# Mutating a minibinder against a bacterial acylphosphatase

The target is a bacterial acylphosphatase, a small enzyme that hydrolyzes acyl phosphates. The binder is a helical minibinder of 65 residues.

Target sequence: MKRVRLLISGKVQGVWYRQSTLNKAREVGVTGTVKNLDDGRVEAEIQGSEAQVQSMINWCHTGPEHARVDHIDVEDLHLAHNETSFLIMR

Starting binder sequence: MEELYREIARQAAAYALHYGVKFTAEEFIEAALDYADGHKIKIPDERLFRRVVAEKYKEFLGSLQ

Computed backbone of the complex, before any changes:
Amino acid sequence: MKRVRLLISGKVQGVWYRQSTLNKAREVGVTGTVKNLDDGRVEAEIQGSEAQVQSMINWCHTGPEHARVDHIDVEDLHLAHNETSFLIMR
Amino acid sequence: MEELYREIARQAAAYALHYGVKFTAEEFIEAALDYADGHKIKIPDERLFRRVVAEKYKEFLGSLQ
């Protein structure tokens, strides 16, 4: 089990990025959160197997059709206890 | 105000069709809220919003048959 924080830069707000991340997370089977930051970035926290987390990171570099992902900062985190879902945080 | 909420719901329905996403009712409402937030659209009456969006969800499901 692995947990990461992604800080996603580019044209990533107002393009369905959070919703598409949520849909992909449910498909892959990871837990965590995604939210828009005031500085225009998207922040995601993703928890799952190493393979699941890498699959999510790979997808996040593409994103939905109208997103332009310029850069992703990845930070390892401690595991969250009792996390069972993936949620959009506002 | 209701017409704006219907437009937001129509955007969530278009998203679902485009990406082939099968939403539950609550997931559809969540998607509509996410759309509004991402476009800086204020939702002062969330109870009304949820009711209007849920109604559009039922219409959307009916149109798929």

The site on the target spans a loop (G14, V15, W16), the following helix (R18, Q19, S20, N23, R26), strand residues N36 and I88, and loop residues P64, E65 and R90. Every structure here is computed, and every statement about binding is inferred from those models, with nothing measured. Each design mutates the baseline, the best sequence up to that point, and is compared with it.

## The center and margins of the site

The first design introduces A31E in binder helix 2, where alanine only grazes target W16 and Q19. The sequence containing A31E is predicted to bind far more loosely. No reliable complex emerges, possibly because glutamate brings bulk and charge into a confined space. The starting sequence remains the baseline.

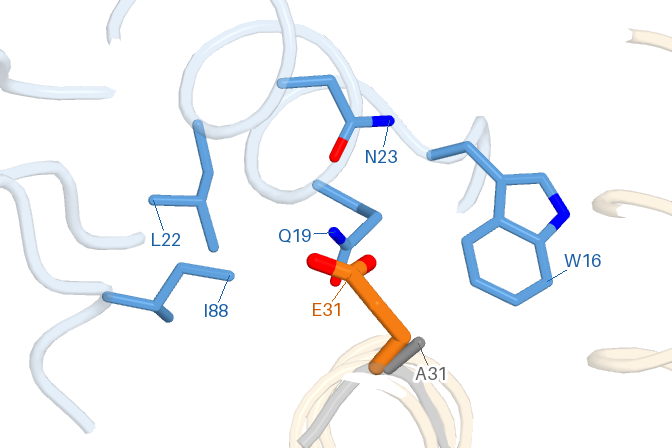
A31E overlaid on the baseline pose near target W16 and Q19, with the old side chain gray, the new one orange and target residues blue. Only one of the repeated predictions is pictured each time, with dashes for its possible hydrogen bonds; only those that persist from model to model count as bonds in the text.

The next design combines A12L and F23H. Binder A12, in helix 1, lightly touches target W16, while F23, in a loop, rests against target Q19. According to the prediction, this variant binds far worse than the baseline. Its placement is uncertain, and either a crowded leucine or the more polar histidine ring could be responsible. Neither is kept.

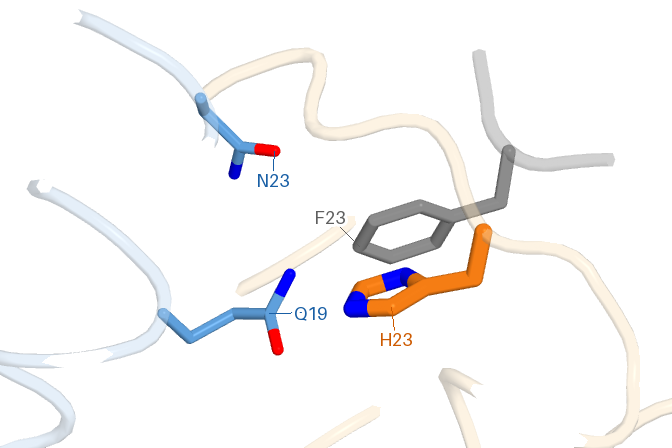
F23H beside target Q19 and N23.

D37W replaces a helix 2 aspartate that forms a salt bridge with target R18 and lies against R90. Carrying D37W, the binder is expected to bind far worse than the baseline. The model finds no dependable pose. An acid suits these arginines, and a large neutral ring probably cannot fill its role, so D37 stays.

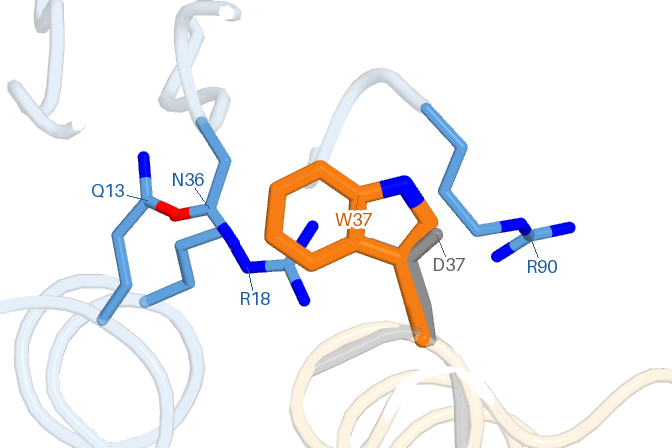
D37W overlaid on the baseline pose near target R18 and R90.

Y19H alters a helix 1 tyrosine that hydrogen-bonds to the backbone of target E65. The sequence containing it is predicted to bind much more loosely, and no well-defined complex forms. Histidine can make hydrogen bonds but may be too short to make this one. Tyrosine is retained.

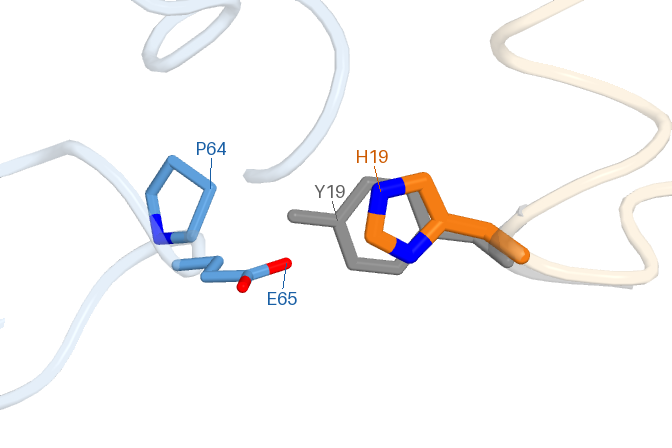
Y19H overlaid on the baseline pose near target P64 and E65.

A31F puts an aromatic ring in place of the alanine that brushes target W16 and Q19. According to the prediction, the variant binds far worse than the baseline and is not kept. Its pose is unresolved. Phenylalanine is uncharged, so size is the likelier difficulty it shares with glutamate.

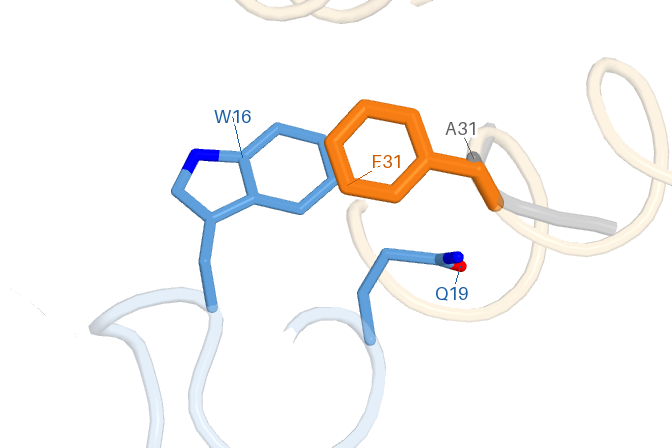
A31F overlaid on the baseline pose near target W16 and Q19.

## The R18 patch and the E65 loop

D34T changes a helix 2 aspartate that contacts target R18 and I88, holding R18 through a salt bridge and a backbone hydrogen bond. Carrying D34T, the binder is predicted to bind far better than the baseline. Threonine keeps the backbone bond and the I88 contact but gives up the salt bridge and packing with R18. Its methyl group may suit nonpolar I88 better than a carboxylate does, although the contacts alone do not explain the gain. D34T enters the baseline.

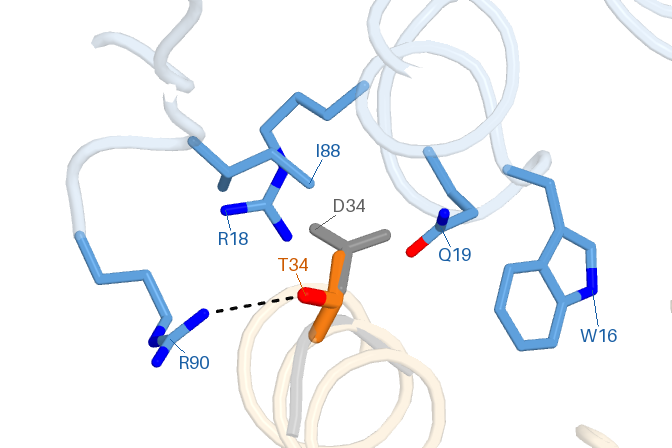
D34T among target W16, R18, Q19, I88 and R90.

H18R and H39D are made together. Binder H18, in helix 1, hydrogen-bonds to target E65, and H39, in helix 2, sits against target G14. The sequence containing both is predicted to bind far more loosely. The new arginine forms a salt bridge with E65 and a hydrogen bond to target H66, while the aspartate makes no lasting contact. Losing the G14 contact may outweigh these additions, but the two effects cannot be separated. Both histidines stay.

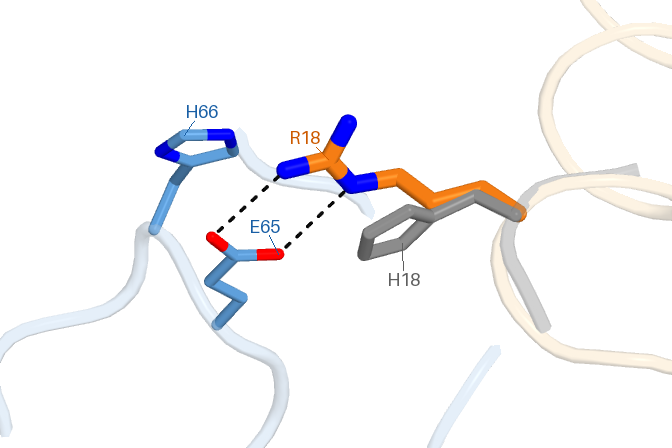
H18R beside target E65 and H66.

Y19D substitutes an acid for the tyrosine bonded to the target's E65 backbone. According to the prediction, the variant binds much worse than the baseline, with no trustworthy pose, and is dropped. Like histidine, aspartate probably lacks the reach, and it also brings negative charge toward a glutamate.

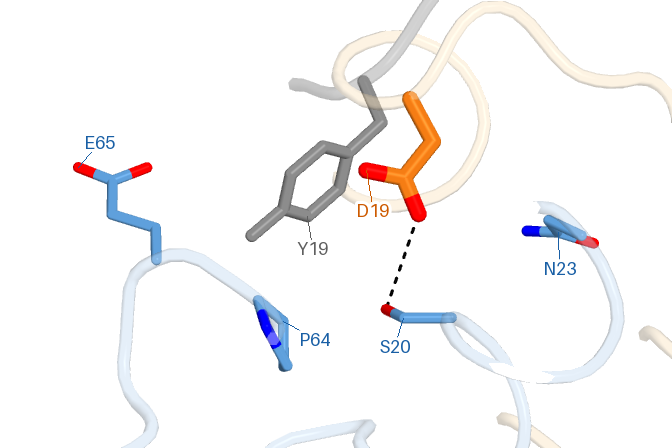
Y19D near target S20, N23, P64 and E65.

The following design pairs Y19F, which removes the hydroxyl from that same tyrosine, with A31I, which enlarges the alanine near target W16 and Q19. Carrying both, the binder is expected to bind far worse than the baseline. No settled complex is obtained. A lost hydrogen bond and crowding are both plausible causes, and neither mutation is carried forward.

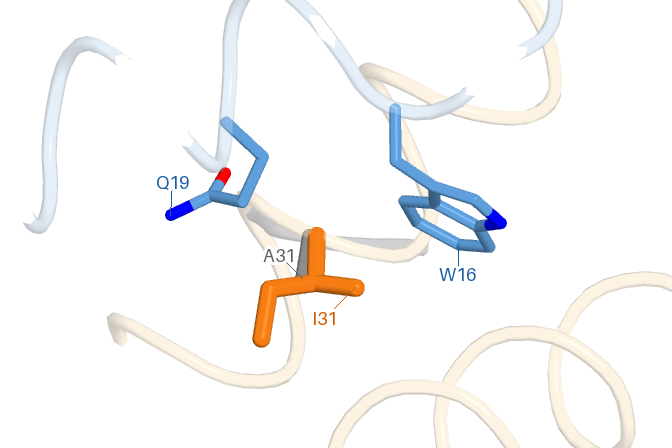
A31I beside target W16 and Q19.

## The surface around G14 and W16

A31K places a long, positive side chain where alanine skims target W16 and Q19. The sequence containing A31K is predicted to bind far more loosely, and the model cannot place it with confidence. Both charges now fare poorly here, consistent with a shortage of room. Alanine remains.

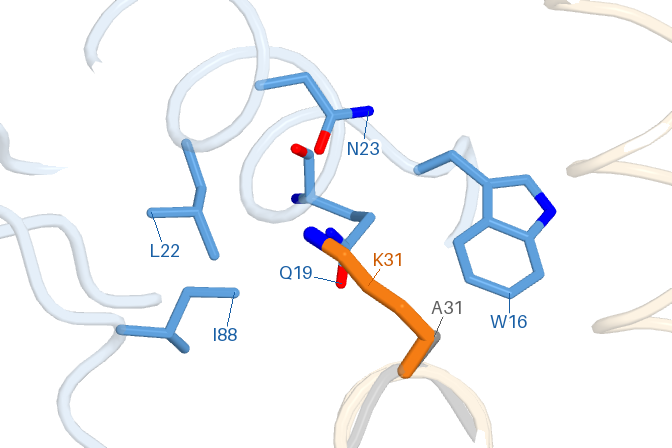
A31K overlaid on the baseline pose near target W16, Q19 and N23.

G38D and F60W come next as a pair. Binder G38, in helix 2, makes only glancing contact with target G14, R18 and N36, and F60, in helix 3, has no persistent target contact. According to the prediction, this variant binds better than the baseline. D38 lies against G14, forms a salt bridge with R18 and hydrogen-bonds to N36, while W60 stays off the target. Elsewhere, binder E27 settles against target R26, T34 loses its backbone bond to R18, and H39 leaves G14. The aspartate's polar contacts are the more evident explanation, but a contribution from W60 cannot be excluded. Both join the baseline.

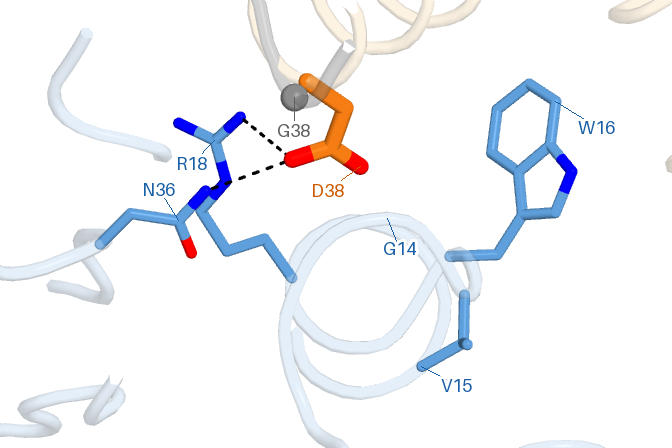
G38D among target G14, V15, W16, R18 and N36.

D38M exchanges that aspartate, with its contacts to target G14, R18 and N36, for methionine. Carrying D38M, the binder is predicted to bind far worse than the baseline, and its pose becomes uncertain. A longer, nonpolar side chain presumably cannot satisfy the arginine and asparagine, so D38 is kept.

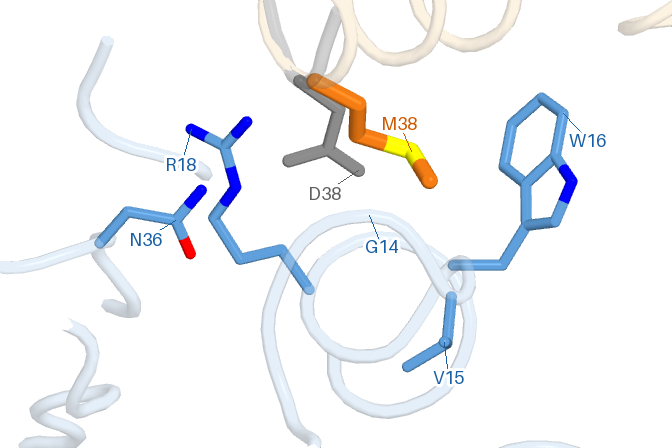
D38M overlaid on the baseline pose near target G14, R18 and N36.

## The target helix and its neighbors

Y15H is combined with E30Y. Binder Y15, in helix 1, nestles against target W16 and Q19 and hydrogen-bonds to S20 and N23. E30, in helix 2, forms a salt bridge with target R26. The sequence containing both mutations is predicted to bind much more loosely and yields no reliable complex. Histidine is unlikely to span all the partners of Y15, but the loss of the acid may also matter. The baseline is unchanged.

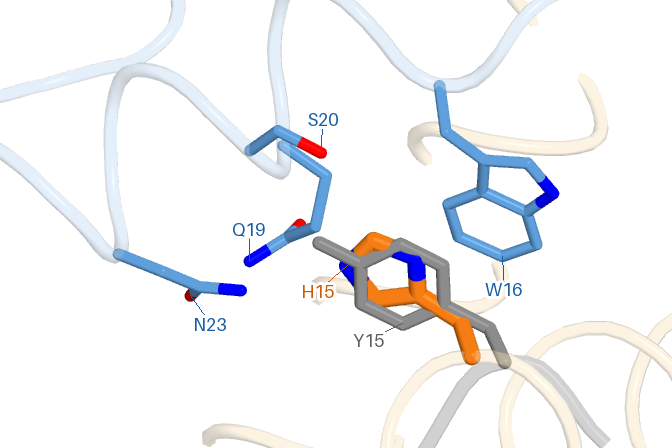
Y15H near target W16, Q19, S20 and N23.

A31N offers a modest, neutral enlargement of the alanine at the fringe of target W16 and Q19. According to the prediction, the variant binds far worse than the baseline and is set aside. Asparagine does make fuller contact with both residues. Since every replacement tried here is larger than alanine, the position probably needs to be small for the surrounding surfaces to meet.

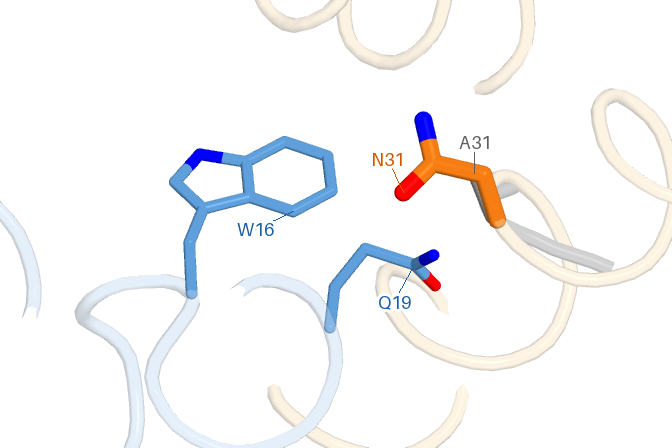
A31N beside target W16 and Q19.

E27W replaces a helix 2 glutamate that lies along target R26 and forms a salt bridge with it. Carrying E27W, the binder is expected to bind far worse than the baseline. Tryptophan spreads across target Q19, L22, N23 and R26, and binder T34 gains a hydrogen bond to Q19. However, the salt bridge disappears, as does the bond from binder Y19 to the E65 backbone. The broader contact apparently does not compensate, and E27 stays.

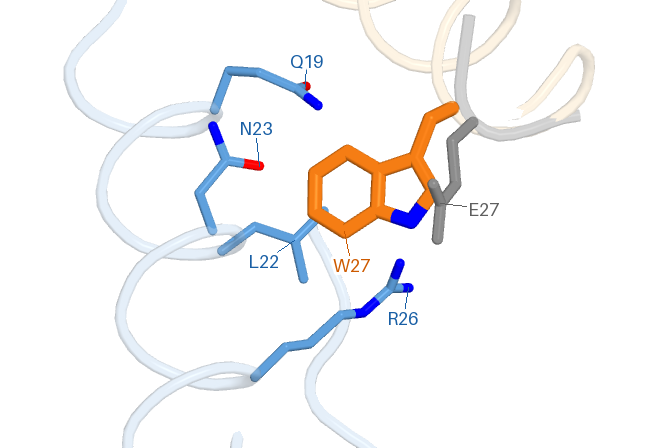
E27W near target Q19, L22, N23 and R26.

## The arginine rim and the binder's third helix

D38Y puts tyrosine in place of the aspartate that engages target G14, R18 and N36. The sequence containing D38Y is predicted to bind far more loosely, without a dependable pose, and is discarded. As with methionine, added bulk and lost charge are the likely causes.

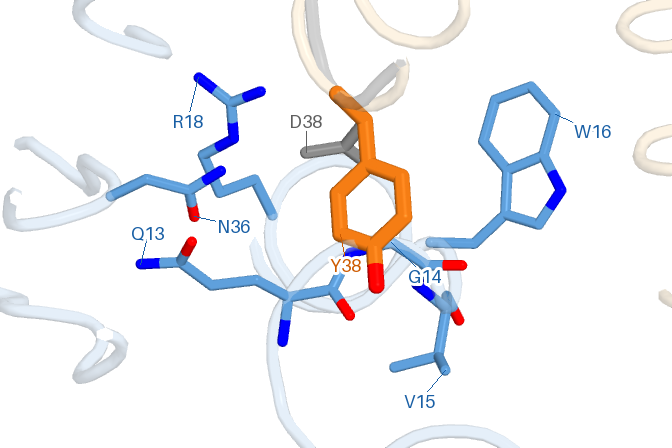
D38Y overlaid on the baseline pose near target G14, R18 and N36.

E30R and Y35E both alter helix 2, where E30 pairs with target R26 and Y35 leans on target W16. According to the prediction, the variant binds much worse than the baseline. R30 finds no stable partner, while E35 still touches W16. Repulsion from the target's arginines and the loss of an aromatic neighbor for W16 may each contribute. Neither mutation is retained.

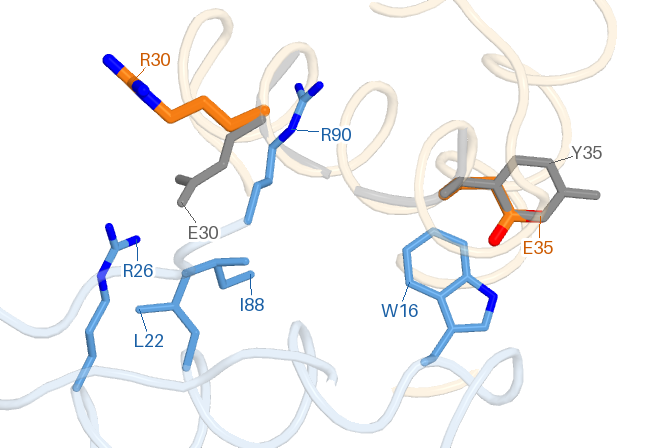
E30R and Y35E near target W16, R26 and R90.

K56Y changes a helix 3 lysine that has no sustained contact with the target. Carrying K56Y, the binder is predicted to bind better than the baseline. Tyrosine makes no such contact either, so any benefit is presumably indirect, perhaps through the binder's own fold. K56Y is added to the baseline.

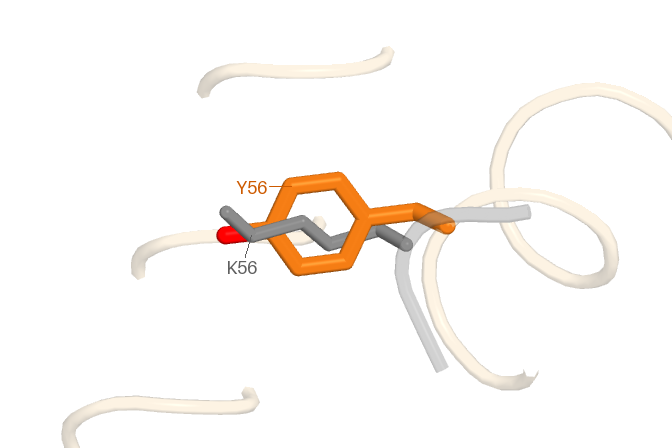
K56Y, with no target residue close enough to be drawn.

E27Y and E30Y replace helix 2 glutamates. E27 rests against target R26 in a salt bridge, and in this baseline E30 pairs with target R90. The sequence containing both is predicted to bind far more loosely. Y27 still touches R26, and Y30 contacts target L22, I88 and R90, with hydrogen bonds involving backbone atoms to I88 and R90. Both salt bridges are gone, however, and binder F23 and L33 lose contact with Q19 and R90, respectively. Charge pairing seems to matter more here than aromatic coverage, and the glutamates are kept.

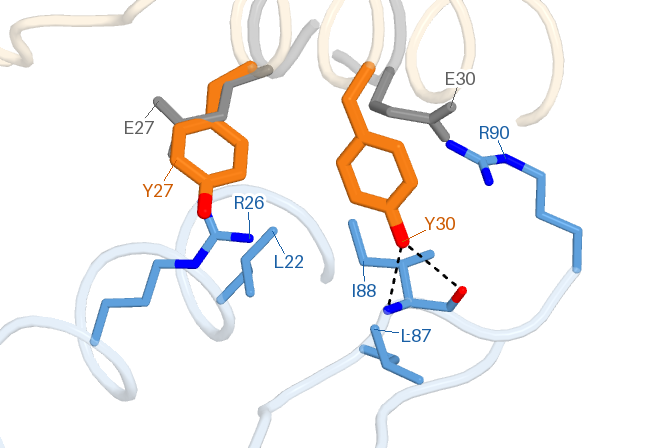
E27Y and E30Y near target L22, R26, I88 and R90.

## The complex as a whole

The best design carries D34T, G38D, K56Y and F60W. It is predicted to bind far better than the starting sequence, with a confidently modelled interface.

Final binder sequence: MEELYREIARQAAAYALHYGVKFTAEEFIEAALTYADDHKIKIPDERLFRRVVAEYYKEWLGSLQ

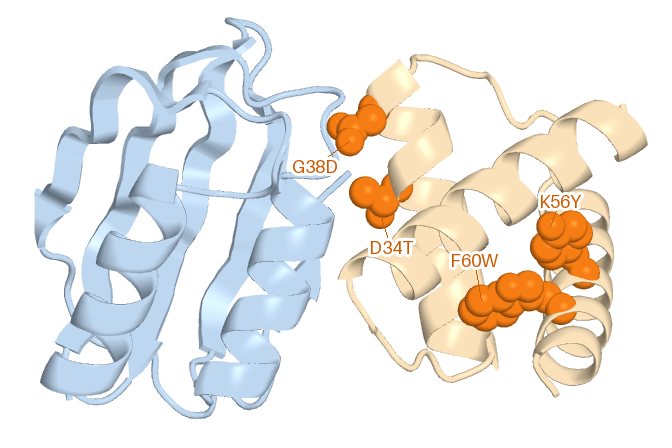
The final complex, with the target pale blue, the binder pale orange and the side chains that differ from the start as orange spheres.

The predictions favor acids facing the target's arginines: binder E27 at R26, E30 at R90, and D37 and D38 at R18, with D38 also bonding to N36. Position 34 is the exception, where threonine outperforms aspartate and, in the final model, touches I88 and hydrogen-bonds to R90.

Around target W16 and Q19, the favored arrangement is a small A31 accompanied by aromatic Y15, F23 and Y35, although these aromatics are only ever mutated alongside other residues. Y15 also bonds to target S20 and N23. At target E65, binder Y19 appears to supply the length needed to reach the backbone, with H18 adding a hydrogen bond. Y56 is favored away from the interface, while the value of W60 alone is unknown.

The predictions argue against enlarging position 31, shortening Y19, or trading the acids at 27, 37 and 38 for bulky neutral side chains, even where the replacement touches more of the target.